Interviewer: A tyrosine sits between a proline and an aspartate in a loop of our target, a DUF4362 domain-containing protein from Paenibacillus.

The target reads: MKKYILLLSLLLAVGCSNNKVNNEVQTPLDYTLEQAEKNGDIIVGPSGQRNTEKMDDFISSHNNNEKATLRIATYTDEGDAILYDLSTDEDTIYYSSDNTRDAFGGDVGIKKTTCKNIVKEEDTETTLYIIEGCKDRIGPYDSVRDIDIVLTLVK

The starting minibinder reads: MSEREELIEKLKKLLEKVDEDENIDDEFREALKLVYEASSLVPSPEDFEKLYRFYRIFIIFGNQQRGQFRKEIIREAIKDAIEILEKSEQ

Structure prediction before any mutation:
Amino acid sequence: MKKYILLLSLLLAVGCSNNKVNNEVQTPLDYTLEQAEKNGDIIVGPSGQRNTEKMDDFISSHNNNEKATLRIATYTDEGDAILYDLSTDEDTIYYSSDNTRDAFGGDVGIKKTTCKNIVKEEDTETTLYIIEGCKDRIGPYDSVRDIDIVLTLVK
Amino acid sequence: MSEREELIEKLKKLLEKVDEDENIDDEFREALKLVYEASSLVPSPEDFEKLYRFYRIFIIFGNQQRGQFRKEIIREAIKDAIEILEKSEQ
């Protein structure tokens, strides 16, 4: 199942990501599922969903004006990582997306924006985490409702 | 052309585009919209639930999964929507 070509965000992304990474942590070009698990990321991929309770913790921290960070590591069928990073400080949520490893991705790059809130919406089959008040649309969204969805969970 | 016939035509065109394009982000978003619309046009609760479930699956795959399997999921969902809409026509 996983015999896909790793997209080369090339030597550039690995060695020169100072402006795109907040100069503190450089994510490896081959960001494996094992590395994501070890780092405590929320993981979403063909094999399922893990560490998903951390989104509720992040929302709670934001609502209490507590600083927090959270990564969602999404894995394509090819095993490519697409990374969504969240941090909160006071009333602002900082949101970034990094699809530089996605072999089938369009508009490859690291994008950043600021947003105001994340809300949880549940029904019997799914949980949606809707990110609100973003200056820019940089990540997943539902075109029917015209809402930004930072994480979708299957129950 | 009726709303149903128009939707079938859009779905058929979208299916062709999915096969043609390397990056299908736009096609995936359009499929989400069209399958949701199709769910409102079918008379049976069983067909409604099937199409509505496809719409929810598209949200999941549009937010989580990328790549070649994504194309396969889209193709099958579009084909199923067309078949359901066509069988409900007189």

Designer: Everything I say about structures and binding comes from computational predictions, not measurements.

Interviewer: After swapping binder Arg29 to Tyr, does it bind more or less avidly?

Designer: Far more avidly, the predictions say, so we keep it. This helix 2 position gives up a hydrogen bond to the target's Tyr141 but still rests against it. Pairing aromatic rings may suit that loop.

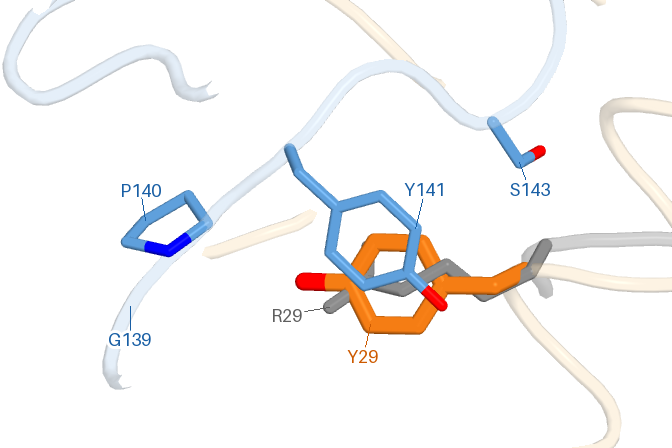
Arg29 to Tyr, old side chain gray and new orange, with target Pro140, Tyr141 and Ser143 in blue. Here and below, any dashes link polar atoms that lie close in one sampled model; the text counts only contacts that most of the models share.

Interviewer: True or false: Leu32 to Glu, Tyr55 to Lys and Ile60 to Asp strengthen binding.

Designer: False; predicted binding gets far weaker. The old residues touch the target's Val144, Asp142 and Thr126. Charges may suit those packed positions poorly, but the binder can't be placed reliably enough to tell.

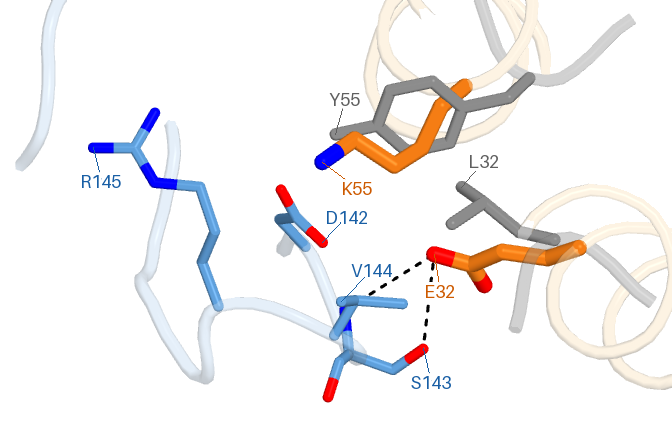
Leu32 to Glu and Tyr55 to Lys, with target Asp142 and Val144.

Interviewer: Real talk, are Glu22 to Lys, Tyr36 to Trp and Arg56 to Glu bad news?

Designer: Yes, modelled binding suffers. Position 56 trades salt bridges with the target's Asp123 and Glu125 for a like charge beside Glu125. Repulsion is plausible, though the other swaps could contribute.

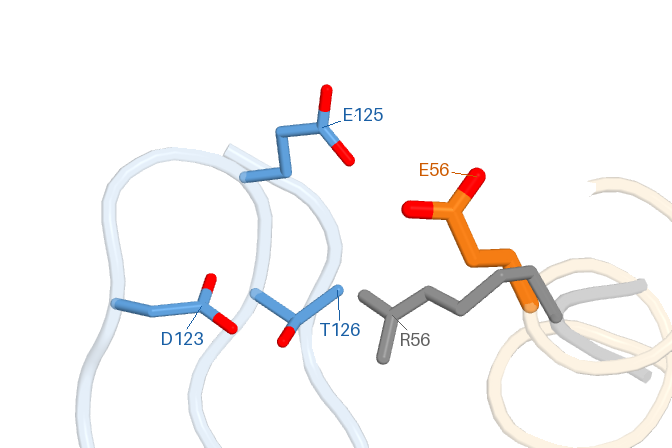
Arg56 to Glu, with target Asp123, Glu125 and Thr126.

Interviewer: Would Asp19 to Glu, Arg56 to Lys and Asn63 to Val leave it binding any differently?

Designer: Essentially no differently, as computed, so we don't keep them. Position 19 makes no steady contact, Lys56 retains the bridge to target Asp123, and Val63 touches target Pro140 as Asn did.

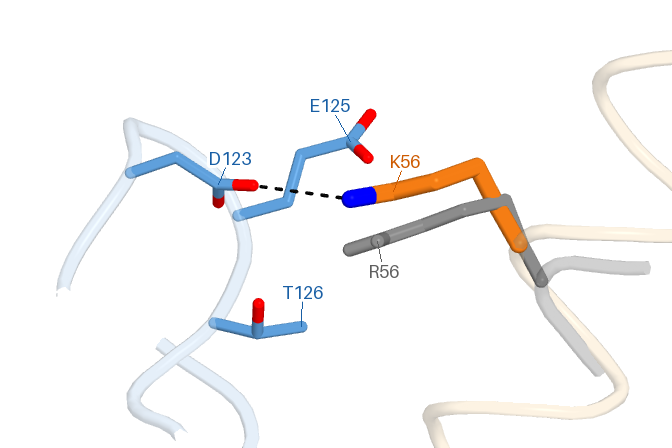
Arg56 to Lys, with target Asp123 and Glu125.

Interviewer: Would Leu32 to Gln likely compromise the binder's hold?

Designer: Unlikely; the hold is predicted to tighten, and the swap stays. Leucine leans on the target's Val144, whereas glutamine, in a shifted pose, hydrogen-bonds to the backbone of Tyr141 and Ser143 and to the Ser143 side chain. An amide apparently suits this loop's polar groups.

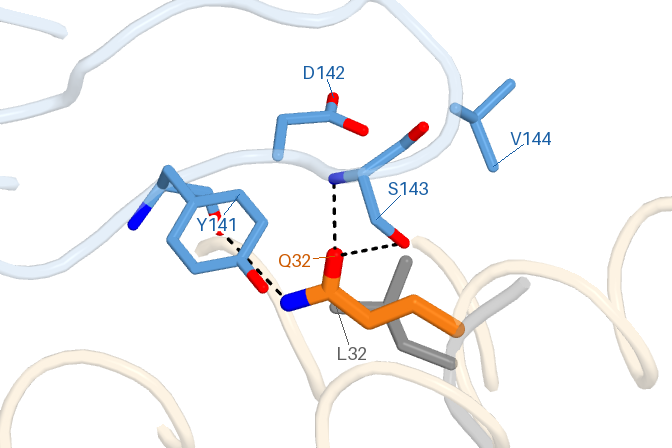
Leu32 to Gln, with target Tyr141, Ser143 and Val144.

Interviewer: I'm deciding whether to order the design with Ile59 to Val, Arg66 to Ser and Gln68 to Met. Better or worse?

Designer: Better; predicted binding improves, making this the best design so far. Val59 still touches target Asp142, Ser66 replaces a salt bridge to target Asp102 with a hydrogen bond, and Met68 settles against target Phe104. The pose shifts, and binder Gln64 and Gln65 gain bonds to the target backbone. No single swap can take the credit.

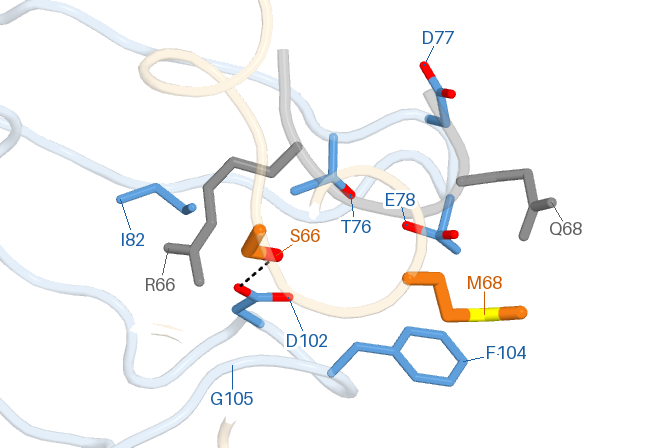
Arg66 to Ser and Gln68 to Met, with target Asp102 and Phe104.

Interviewer: After Asn63 to Thr, does it bind more or less avidly?

Designer: Less avidly, by prediction. This helix 3 position keeps touching the target's Pro140 but loses its hydrogen bond to the Tyr141 backbone, perhaps because threonine's polar group can't reach.

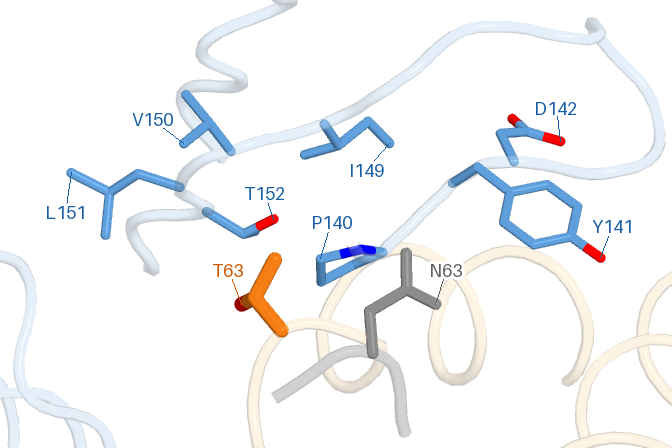
Asn63 to Thr, with target Pro140, Tyr141 and Ile149.

Interviewer: True or false: Val59 to Met strengthens binding.

Designer: False; computed binding gets much weaker. The side chain leaves target Asp142 for Leu128, and binder Gln32 and Asn63 lose their bonds to target Tyr141. The longer chain may disturb the fit.

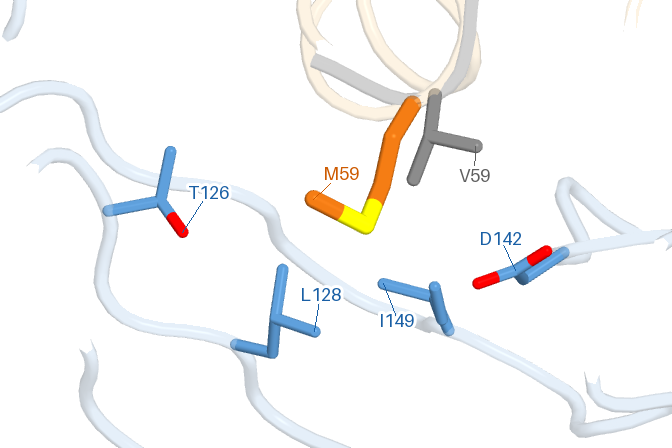
Val59 to Met, with target Leu128 and Asp142.

Interviewer: Are Tyr29 to Gln, Arg56 to Met and Asn63 to Glu bad news?

Designer: Yes, predicted binding suffers badly. Gln29 still meets target Tyr141, but the pose moves, Met56 cannot form salt bridges, and Glu63 leaves target Pro140. The causes can't be separated.

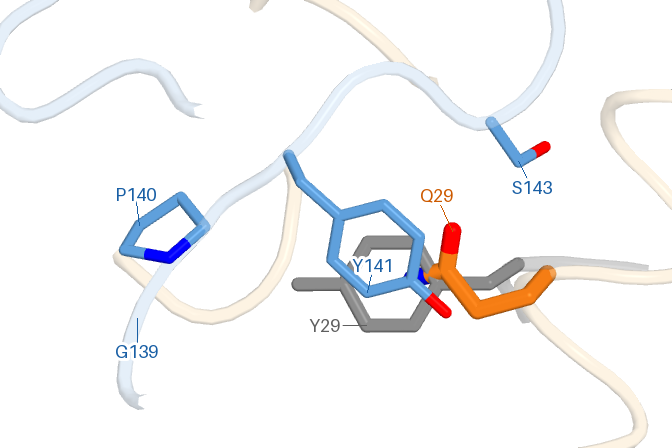
Tyr29 to Gln, with target Tyr141 and Ser143.

Interviewer: Would Asn63 to Thr, Gln64 to Asn and Met68 to Lys leave it binding differently?

Designer: Yes, more weakly, as modelled. Bonds to the target backbone at Tyr141 and Thr152 disappear, as does position 68's packing against Phe104. Any of these losses might matter.

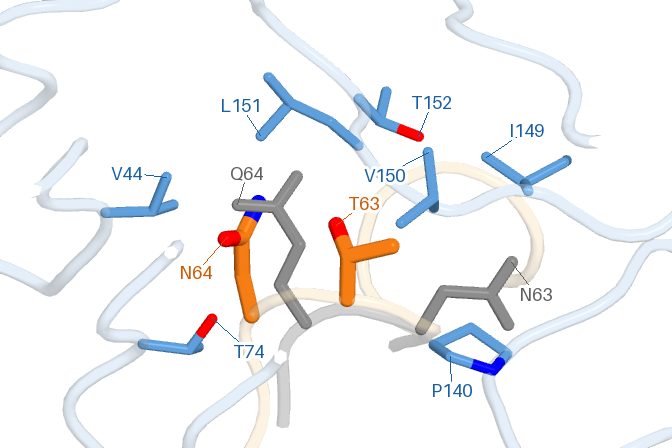
Gln64 to Asn and Asn63 to Thr, with target Val44, Pro140 and Thr152.

Interviewer: Would Arg56 to Lys alone compromise the hold?

Designer: Yes, a weaker hold is expected. Lysine bridges to the target's Asp123 but not Glu125; arginine's broader charged group probably spans them better. The earlier neutral result with lysine involved other swaps and a different parent design.

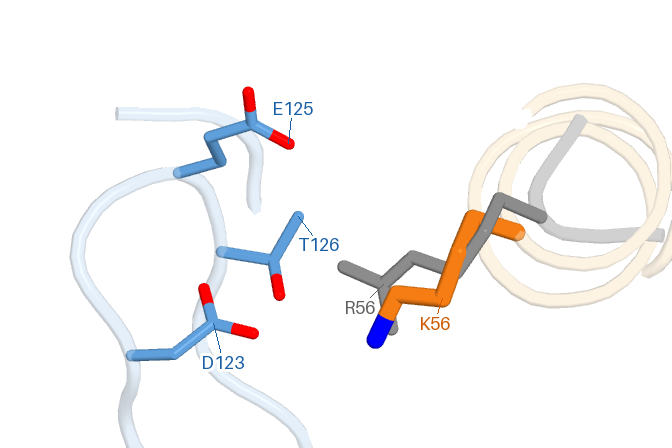
Arg56 to Lys, with target Asp123, Glu125 and Thr126.

Interviewer: Suppose I order Lys33 to Gln. Better or worse than the best design so far?

Designer: Worse; predicted binding drops. Lysine lies against the target's Ser143, which glutamine only grazes. Bonds to the target backbone at Tyr141 and Thr152 also go, so lysine may help seat the binder.

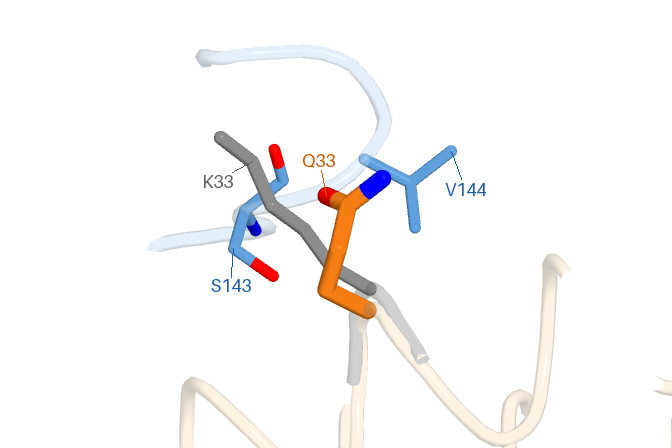
Lys33 to Gln, with target Ser143 and Val144.

Interviewer: After Gln64 to Asn alone, is binding more or less avid?

Designer: Less avid, the predictions suggest. Glutamine touches the target's Val44 and bonds to the Thr152 backbone, while asparagine rests on Thr74 instead. The same amide, one carbon shorter, seems to lack the reach.

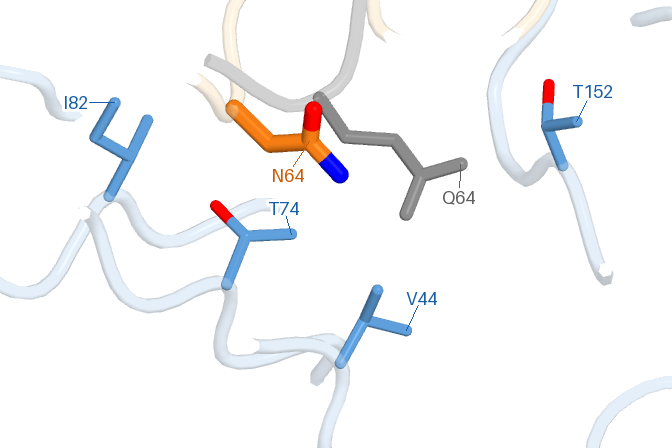
Gln64 to Asn, with target Val44, Thr74 and Thr152.

Interviewer: True or false: Tyr29 to Met, Arg56 to Lys and Ser66 to Phe strengthen binding.

Designer: False; modelled binding falls sharply. Met29 still touches target Tyr141, but the pose shifts, Lys56 misses target Glu125, and Phe66 has no hydroxyl for target Asp102. Each could contribute.

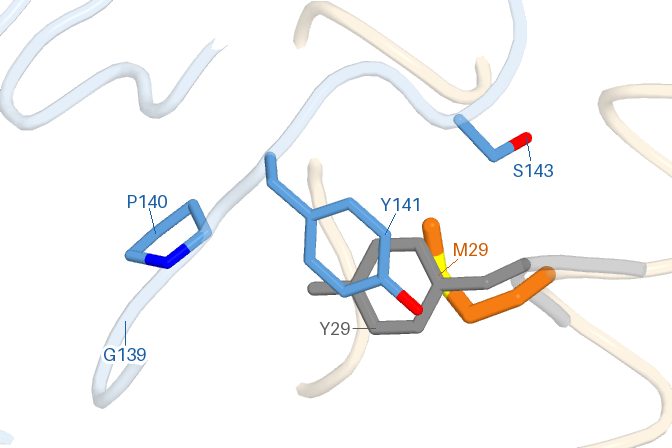
Tyr29 to Met, with target Tyr141 and Ser143.

Interviewer: Real talk, are Asn63 to Val, Ser66 to Leu and Phe69 to His bad news?

Designer: Yes, computed binding suffers. His69 gains a hydrogen bond to target Asp77, but Val63 and Leu66 make no lasting contact. Their greasy side chains cannot replace the bonds to target Tyr141 and Asp102, which may outweigh the gain.

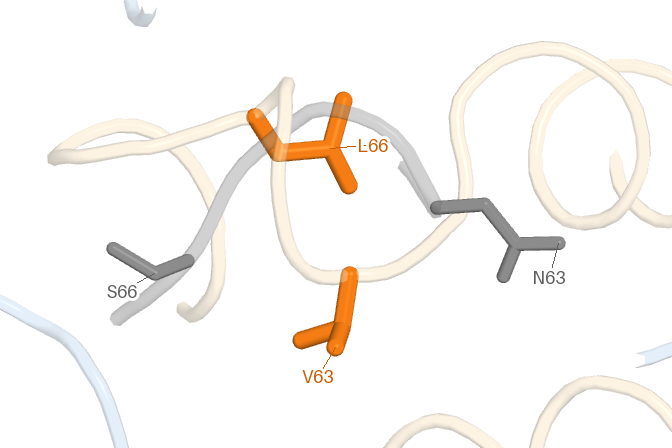
Ser66 to Leu and Asn63 to Val, with the old binder laid onto the new pose.

Interviewer: Would Tyr36 to Met, Asn63 to Arg and Gln65 to Phe leave it binding differently?

Designer: Yes, far more weakly, by prediction. Met36 keeps contact with target Val144, but position 63 loses its bond to the target backbone at Tyr141, and position 65 those at Tyr75 and Asp77. Removing the amides is a plausible cause.

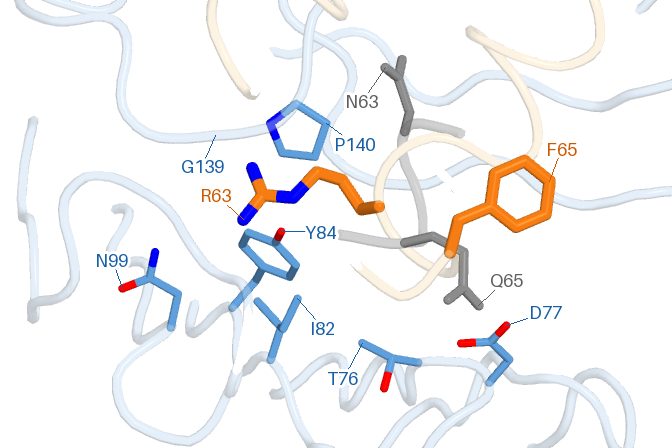
Asn63 to Arg and Gln65 to Phe, with target Thr76, Asp77 and Pro140.

Interviewer: Would Tyr29 to Ile likely compromise the hold?

Designer: Yes, severely, the predictions say. Isoleucine keeps the contacts with target Tyr141 and Ser143, while binder Met68 leaves target Phe104. The contacts hardly explain so large a drop; the aromatic ring itself may matter.

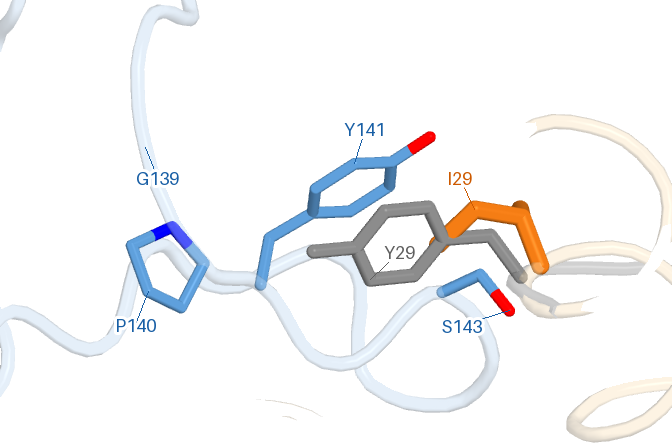
Tyr29 to Ile, with target Tyr141 and Ser143.

Interviewer: Which design comes out best overall?

Designer: The one carrying Arg29 to Tyr, Leu32 to Gln, Ile59 to Val, Arg66 to Ser and Gln68 to Met. It is predicted to bind far better than the start, with a confidently modelled interface.

It reads: MSEREELIEKLKKLLEKVDEDENIDDEFYEAQKLVYEASSLVPSPEDFEKLYRFYRIFVIFGNQQSGMFRKEIIREAIKDAIEILEKSEQ

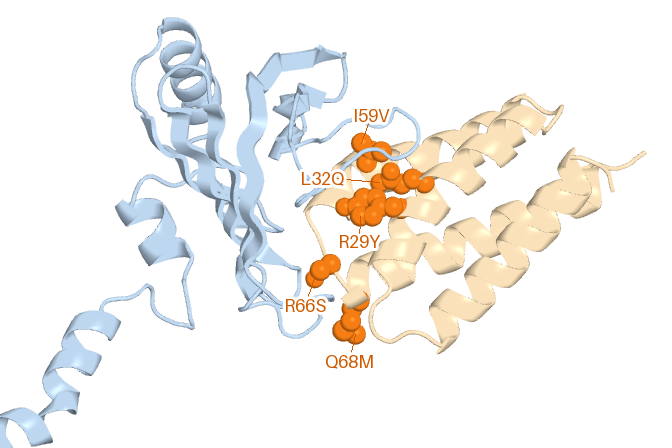
The final complex, target pale blue and binder pale orange, with changed side chains as orange spheres.

Interviewer: So what does this target want from a binder?

Designer: The predictions favor a close fit around the target loop from Pro140 to Val144. On the binder, that means tyrosine at 29, glutamine at 32, lysine at 33, a compact valine at 59 and asparagine at 63, with Tyr36 and Tyr55 alongside. They also favor Arg56 facing the target's Asp123 and Glu125, and Gln64 reaching its backbone. Binder Gln65, Ser66 and Met68 look useful too, though only combined swaps support them.

They disfavor trading away the ring at 29, methionine at 59, and shorter side chains at 56, 63 or 64. With less certainty, they also argue against acid facing acid, and against charges at 32, 55 and 60 together.